Shaping a minibinder for a loop and helix surface of proline iminopeptidase

A surface that mixes acidic loops with hydrophobic and basic side chains on helices poses a double problem: a binder must cover the nonpolar groups while compensating the polar ones for the water they lose. This site on a bacterial proline iminopeptidase presented that problem to a helical minibinder of 66 residues. All structures and effects on binding described here were inferred by computation, and none was measured.

Target sequence: MFAGIEPYTSGFLSVGEGNEIYWEVSGNPKGKPALYLHGGPGGGISGGYRKHFDPAKFMIVSFEQRGCGRSRPGVGDADFDLSTNTTQHLIADIEKLREHLGVKDWLLYGASWGTTLALAYAIAHPDRVRGIILAAVTTTSAEDVKWLVEDMGRIFPEAWEKFAQASGAQTGERIIDAYYRKLISFDKAVRDQAALDWCAWEDVHISLKPDYQPDPMFKDLKFAVPFATLVVHYWRSAAFLGDSIRKDLGRITHIPAVLIHGRRDISSPMSTPYQLHKAWPGSKFVVIEEEGHGGKIMGNEISKAVTLLTIN

Starting binder sequence: MEDVSKEEVRNAIGALNGLKADVGDSDPELFEEIDEKREEAKAILKGDAKNAKSILKEIIDFIFKR

Here is the predicted structure of the unmutated complex.
Amino acid sequence: MFAGIEPYTSGFLSVGEGNEIYWEVSGNPKGKPALYLHGGPGGGISGGYRKHFDPAKFMIVSFEQRGCGRSRPGVGDADFDLSTNTTQHLIADIEKLREHLGVKDWLLYGASWGTTLALAYAIAHPDRVRGIILAAVTTTSAEDVKWLVEDMGRIFPEAWEKFAQASGAQTGERIIDAYYRKLISFDKAVRDQAALDWCAWEDVHISLKPDYQPDPMFKDLKFAVPFATLVVHYWRSAAFLGDSIRKDLGRITHIPAVLIHGRRDISSPMSTPYQLHKAWPGSKFVVIEEEGHGGKIMGNEISKAVTLLTIN
Amino acid sequence: MEDVSKEEVRNAIGALNGLKADVGDSDPELFEEIDEKREEAKAILKGDAKNAKSILKEIIDFIFKR
């Protein structure tokens, strides 16, 4: 991994529906373009992604997806509109950013939710993608959402019972829909508590590693409320994608790809990247037996994947 | 006369925002009704609304019926 760098330029881009996205560029303005897609949704960017790219060789791009981080409006702002916050809107935003920066195509790197977005974007614009790196892979399918929100209670029954009870889900109602109802409540105390309850569940299932430590951001309401709101909004609707990633994968199977996944990642079942790899003859599948949803070994494998895919 | 609470108006906008997204394409007439009430609430926040107090009450009643 390379030394940490700061962006040499950044700005705000108007992308429609009243949204301005924060974007940043690091490394070499004449280098090969690479785009990092952050997780959550609603996680924002922290800069660690830049360390995977040789700053002498890459034009390293990222942006904060609608409703989070420095992008405007944010969840809670008067002009914020969840109805214009969908995967299709984010795909259009990526294209507006690409055109704004004069980029013809790029190497994609997606992490967690960012892997869903990377896949959806590449399927929509296969001619804009030179290579794909997916780390901690999910397609945000209805099956994976059901696993995460409902079925995983068989592994973590004590924590899941608290999570489920806190949702206030009625008979026949999905827990995630009950959380959505609370997260959009008129009552701020209801919204705040629902965000904390959702994020407490995130801390439970993200890693099977014994030494996992809770993420302190999940107790910070300024982060937790926008994050939980965006996550539930996307996940309850299967990222607004239906079955399209599985159905349309053939549009991108000619693109070189590396899929990197931790065995101990219970949030994102290993079966998802395995099935993608099986359907993607040119892809490389890297299993990390020691890790869950991220880690040092995954970071090293991402850097190796950048080097592997740079030749093309 | 009592002024409307700006915090209460922001809470109303937030709730309408979430209801609008929940409805989506499934009920175009309801979607537009929610969006109209959202715009009314935004006008209250800007100080542009005549009869802000009664409009806000109607908006809150609408929210709690959903």
């Amino acid at each position: 991994m390379f030394a940490g760098i700061e962006p040499y330029t950044s700005g705000f881009l108007s992308v429609g529906e009243g949204n301005e996205i924060y974007w940043e560029v690091s490394g070499n303005p004449k280098g090969k373009p690479a785009l990092y897609l952050h997780g959550g949704p609603g996680g924002g960017i922290s800069g660690g992604y830049r360390k995977h790219f040789d700053p002498a060789k890459f034009m390293i791009v990222s942006f904060e997806q609608r409703g989070c981080g420095r992008s405007r409006p944010g969840v809670g702002d008067a002009d914020f509109d969840l109805s214009t916050n969908t995967t299709q809107h984010l795909i259009a935003d990526i294209e507006k950013l690409r055109e704004h920066l004069g980029v013809k195509d790029w190497l994609l790197y997606g992490a967690s939710w960012g892997t869903t977005l990377a896949l959806a974007y590449a399927i929509a614009h296969p001619d804009r993608v030179r290579g794909i790196i997916l780390a901690a892979v999910t397609t945000t399918s209805a099956e994976d959402v059901k696993w995460l929100v409902e079925d995983m209670g068989r592994i973590f029954p004590e924590a899941w019972e608290k999570f489920a009870q806190a949702s206030g889900a009625q008979t026949g109602e999905r827990i995630i829909d009950a959380y959505y109802r609370k997260l959009i409540s008129f009552d701020k105390a209801v919204r705040d508590q629902a965000a904390l309850d959702w994020c407490a569940w995130e801390d439970v299932h993200i890693s099977l590693k014994p030494d996992y430590q809770p993420d302190p951001m999940f107790k910070d309401l300024k982060f937790a409320v926008p994050f939980a709101t965006l996550v539930v909004h996307y996940w309850r609707s299967a990222a607004f994608l239906g079955d399209s990633i599985r159905k349309d994968l053939g549009r991108i199977t000619h693109i070189p790809a590396v899929l990197i996944h931790g065995r101990r990642d219970i949030s994102s079942p290993m079966s998802t990247p395995y099935q993608l790899h099986k359907a993607w003859p040119g892809s490389k599948f890297v299993v990390i037996e020691e890790e869950g949803h991220g880690g040092k070994i995954m970071g090293n494998e991402i850097s190796k994947a950048v080097t592997l895919l740079t030749i093309n | 006369m009592e002024d409307v609470s700006k915090e209460e108006v922001r809470n109303a906008i937030g709730a309408l925002n979430g209801l609008k997204a929940d409805v989506g394409d499934s009920d175009p007439e309801l979607f537009e009704e929610i969006d109209e009430k959202r715009e009314e609430a935004k006008a209250i926040l800007k100080g542009d609304a005549k009869n802000a107090k009664s409009i806000l009450k109607e908006i809150i009643d609408f929210i709690f019926k959903r």

In the starting model, binder helix 1 spanned the target loop from Ala78 to Ser83 and a patch formed by Tyr180, Ile184 and Phe186. Helix 2 also met the loop, and helix 3 reached Phe186. Each variant was made from, and compared with, the best design so far, called the working design.

Lys42Arg, in helix 2, was predicted to bind more weakly. The lysine had formed a salt bridge with target Asp79, whereas the arginine found no lasting partner and the binder adopted another pose. Positive charge alone apparently did not preserve the interaction.

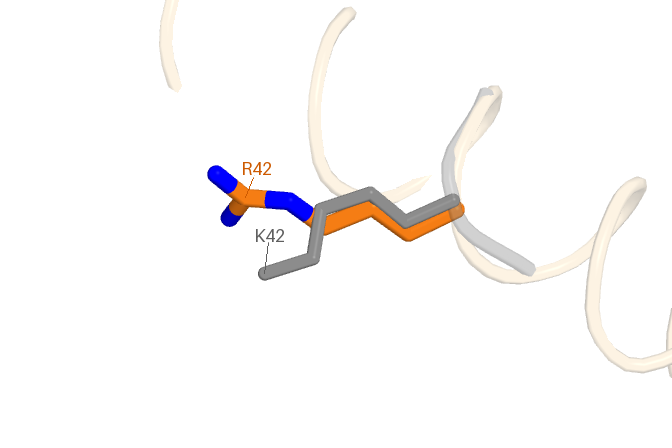
Lys42Arg, with the earlier binder overlaid on the variant's pose and no target residue near enough to draw; close-ups show old side chains in gray, new ones in orange and target residues in blue. Only one of the repeated predictions is pictured each time, with dashes for its possible hydrogen bonds; the discussion ignores those that don't recur across predictions.

Ile63Tyr, in helix 3, ranked lower. The isoleucine had only grazed target Phe186, and the variant could not be placed reliably. A larger ring may have been hard to accommodate, although so marginal a contact explained little.

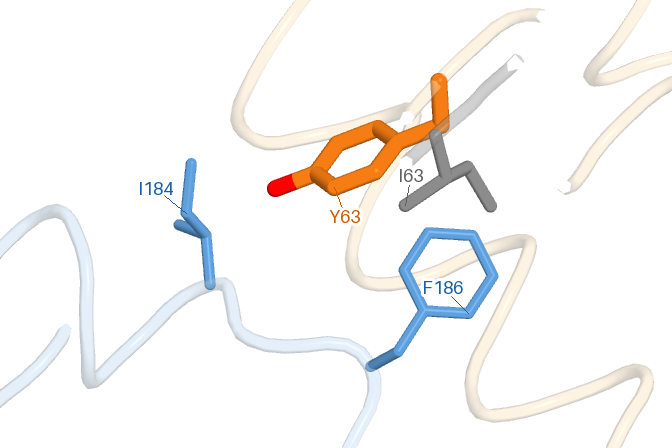
Ile63Tyr beside target Ile184 and Phe186.

With Phe31Ile, in helix 2, predicted affinity fell. The aromatic ring had rested against target Ser83, but the shorter, branched isoleucine made no persistent contact and the pose changed. The ring's reach may have helped to seat the binder on the loop.

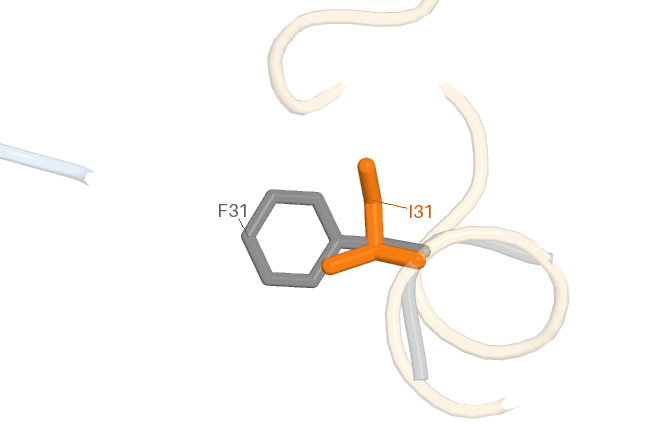
Phe31Ile, with the earlier binder overlaid on the variant's pose and no target residue within drawing distance.

Asp22Ala, in helix 1, was predicted to be harmless but brought no gain, and was not retained. Aspartate had lain against target Tyr180 and formed a salt bridge with Arg236, while alanine merely brushed both. The bridge perhaps did little more than repay the cost of desolvating its charges.

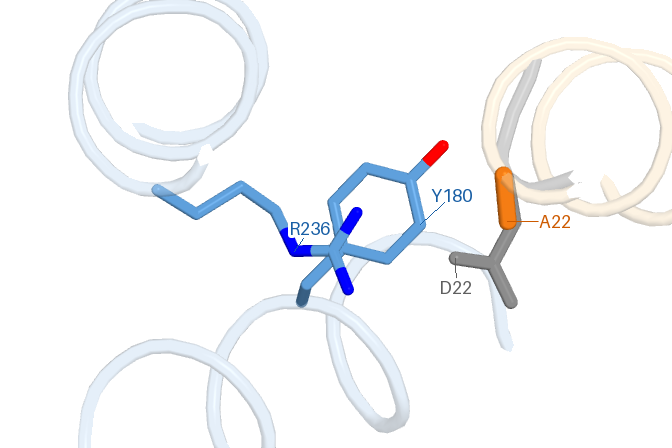
Asp22Ala with target Tyr180 and Arg236.

Asn17Phe, in helix 1, was expected to reduce affinity greatly. Asparagine had hydrogen-bonded to the backbone of target Phe80 and Leu82 and leaned on Asp81. Phenylalanine could not supply those bonds and probably crowded the loop, and no dependable pose emerged.

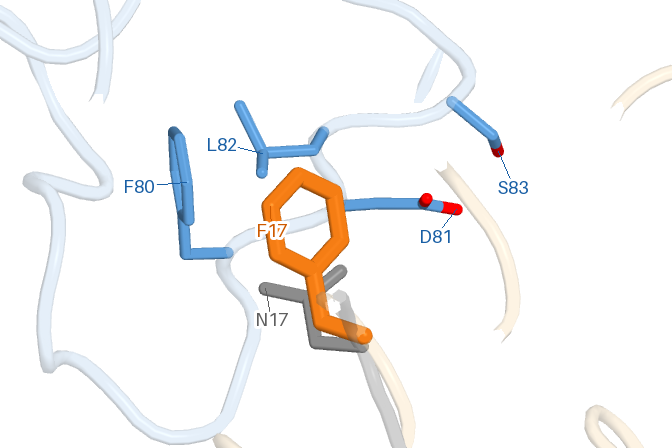
Asn17Phe, superimposed on the earlier pose, with target Phe80, Asp81, Leu82 and Ser83.

The Asp22Gln variant ranked lower. Glutamine lost the salt bridge to target Arg236 and only skimmed Tyr180 and Ile184. Because alanine had given up the same bridge without penalty, a poor fit of the longer polar side chain was a likelier cause than the missing charge.

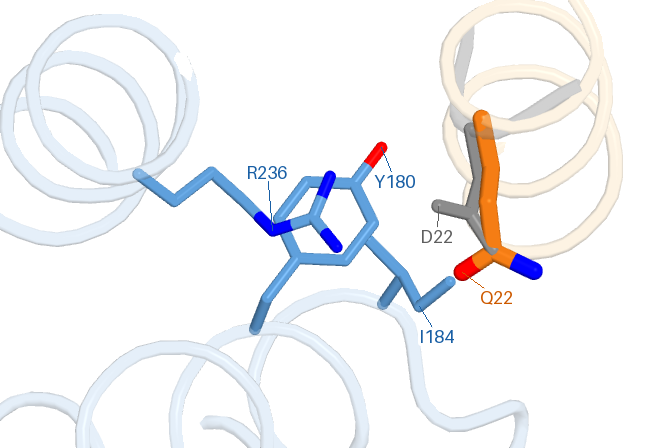
Asp22Gln with target Tyr180, Ile184 and Arg236.

Lys42Tyr was predicted to be very harmful. A neutral ring replaced the amine that had paired with target Asp79, and the binder's placement became uncertain. Together with the arginine result, this suggested that both the charge and the shape of lysine mattered.

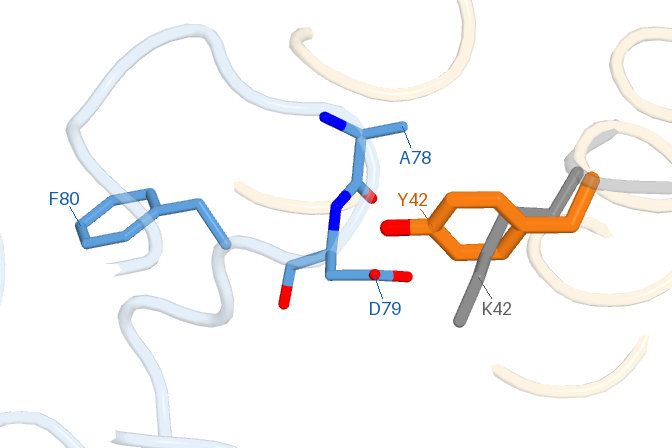
Lys42Tyr, superimposed on the earlier pose, with target Ala78, Asp79 and Phe80.

Asn11His+Ala12Arg+Ala15Thr, all in helix 1, was predicted to bind more weakly. The original residues had all packed against target Phe186, and Asn11 had also hydrogen-bonded to target Arg191. The variant settled elsewhere, with His11 against target Pro281, Thr15 just reaching Pro281 and Gly282, and Arg12 lacking a stable partner. No single mutation could be blamed.

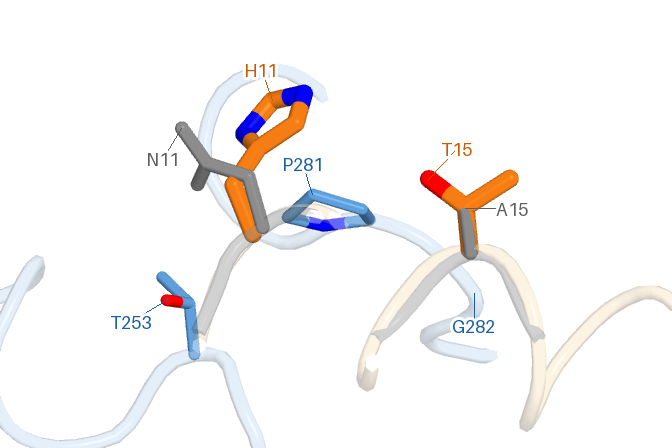
Asn11His and Ala15Thr, with the earlier binder overlaid on the variant's pose, near target Thr253, Pro281 and Gly282.

Val23Ala+Glu58Tyr+Phe64Leu left predicted affinity about the same, so the starting sequence remained the working design. Position 23 in helix 1 and position 58 in helix 3 had no sustained target contact before or after. Leu64, also in helix 3, lost the phenylalanine's contact with target Phe186, which seemed dispensable in this combination.

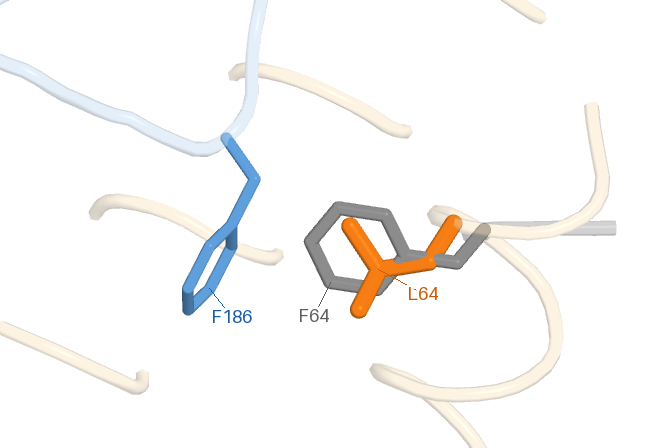
Phe64Leu beside target Phe186.

With Asn17Ser, predicted affinity rose sharply, and the variant became the working design. Serine kept the hydrogen bond to the backbone of target Leu82 while giving up the bond to Phe80 and the packing against Asp81. These contacts alone did not explain the gain, but a smaller polar side chain may have let helix 1 fit the loop with less strain.

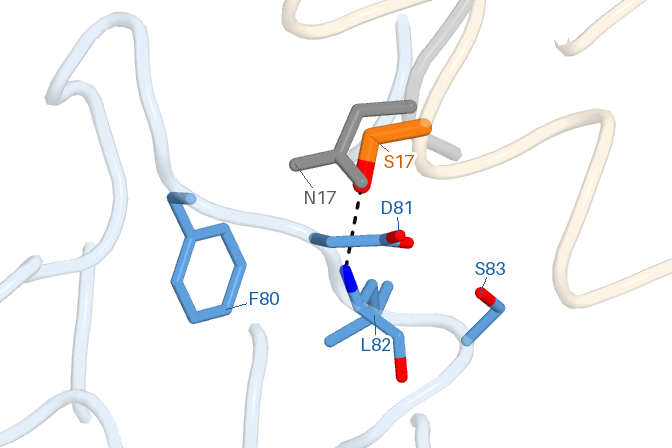
Asn17Ser with target Phe80, Asp81, Leu82 and Ser83.

Ser17Arg ranked far lower than this new working design. The hydroxyl that had bonded to target Leu82 was gone, and the complex had no reliable arrangement. The nearby acidic residues might have seemed to invite arginine, but, as with phenylalanine, there was probably too little room.

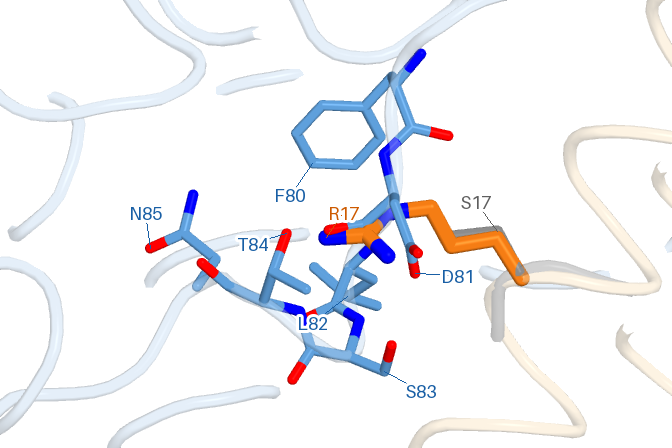
Ser17Arg, superimposed on the earlier pose, with target Phe80, Asp81, Leu82, Ser83, Thr84 and Asn85.

Lys20Leu, in helix 1, was predicted to bind much more weakly. Lysine had formed a salt bridge with target Asp81 and lain against Ser83, whereas the leucine variant could not be docked with confidence. A hydrocarbon side chain presumably left the carboxylate poorly compensated at the interface.

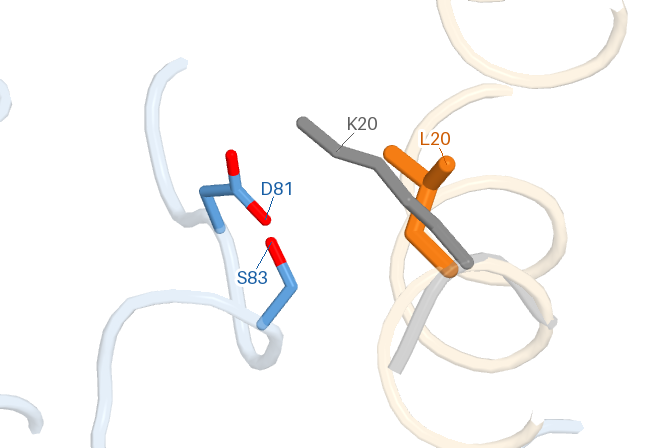
Lys20Leu, superimposed on the earlier pose, with target Asp81 and Ser83.

Gly14Ile, in helix 1, was expected to enhance affinity and joined Ser17 in the working design. Glycine had made no consistent contact, but isoleucine packed against target Gly76 and Arg191, and binder Lys42 gained packing against target Asp79. The added side chain plausibly filled an empty space, and replacing a flexible glycine may also have steadied the helix.

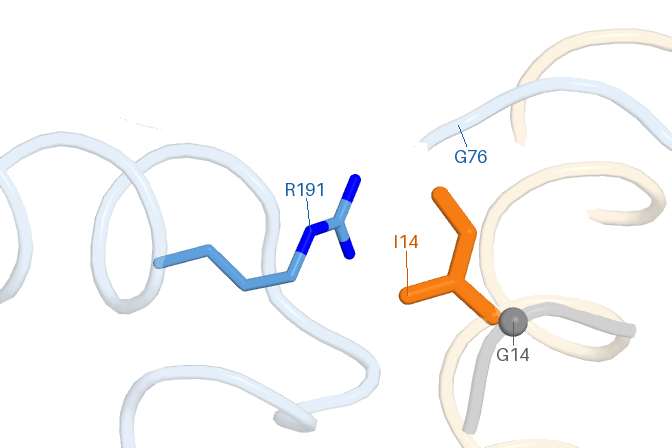
Gly14Ile with target Gly76 and Arg191.

Lys42Phe was predicted to be harmful. The ring still lay against target Asp79 but could not form the salt bridge. Elsewhere, binder Leu45 gained contact with target Ala78, while binder Asn11 lost a hydrogen bond to the backbone of target Phe186. Packing appeared to be an inadequate substitute for lysine's ion pair.

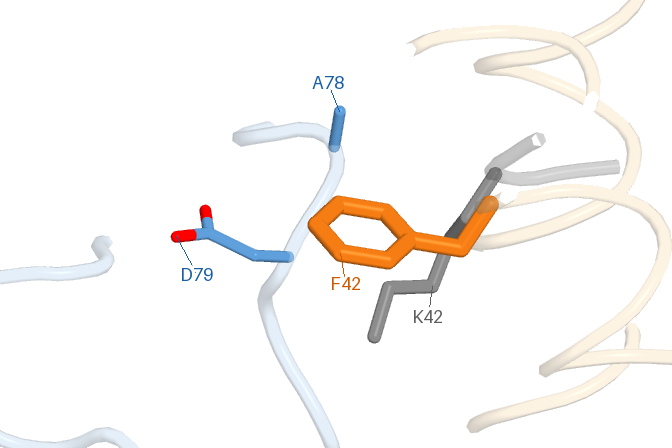
Lys42Phe with target Ala78 and Asp79.

Asp22Ala, now tested alongside Ile14 and Ser17, again ranked about level, and the working design kept its aspartate. Alanine maintained the packing against target Tyr180 without the salt bridge to Arg236, supporting the inference that this bridge contributed little overall.

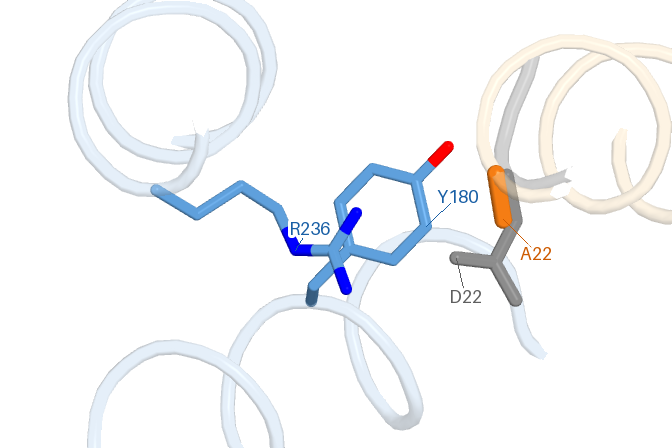
Asp22Ala shown with target Tyr180 and Arg236.

Glu8Leu+Ala15Thr+Lys46Tyr was predicted to bind more tightly and was carried forward. In helix 1, Leu8 packed against target Phe186 as glutamate had, but offered the ring a nonpolar partner. Thr15 exchanged alanine's packing on that ring for hydrogen bonds to the backbone of target Ile184, Ser185 and Phe186. In helix 2, Tyr46 hydrogen-bonded to target Asp79, whereas Lys46 had lacked a regular partner. Any of these could have contributed, and Ala15Thr had also appeared in a lower-ranked combination, so the credit belonged to the set.

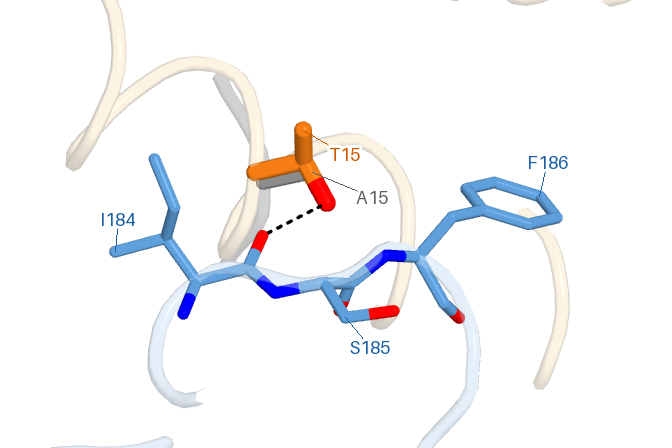
Ala15Thr with target Ile184, Ser185 and Phe186.

The best design overall thus carried Glu8Leu+Gly14Ile+Ala15Thr+Asn17Ser+Lys46Tyr. It ranked far higher than the starting binder, and its interface was predicted with confidence.

Final binder sequence: MEDVSKELVRNAIITLSGLKADVGDSDPELFEEIDEKREEAKAILYGDAKNAKSILKEIIDFIFKR

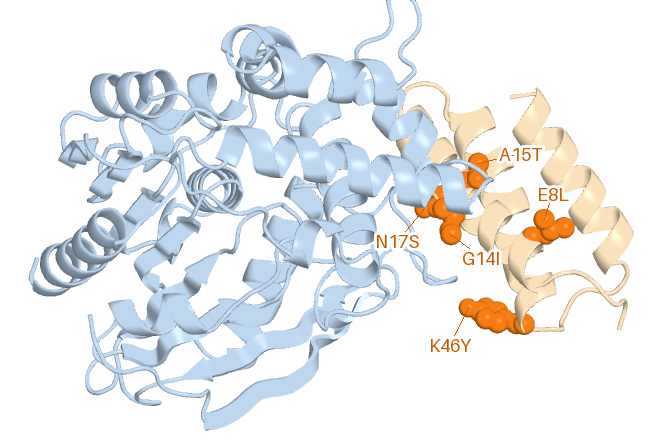
The final complex, with the target in pale blue, the binder in pale orange and side chains that differ from the start as orange spheres.

Along the target's acidic loop, the predictions favored a small polar residue at binder position 17, where serine bonded to the backbone of Leu82. They also favored lysines at binder positions 20 and 42, paired with target Asp81 and Asp79 respectively, and phenylalanine at 31 against target Ser83. Binder Arg38 engaged the same loop but was never varied. At position 14, a hydrophobic isoleucine reaching target Gly76 and Arg191 was preferred to glycine. A nonpolar Leu8 and a hydrogen-bonding Thr15 near target Phe186, with Tyr46 at target Asp79, were favored as a group.

The predictions tolerated alanine at binder position 22 but disfavored glutamine there. They also argued against isoleucine at 31, tyrosine at 63, arginine or phenylalanine at 42, and the joint mutation Asn11His+Ala12Arg+Ala15Thr. The largest predicted penalties all arose beside the acidic loop, from bulky side chains at binder position 17, leucine at 20 and tyrosine at 42.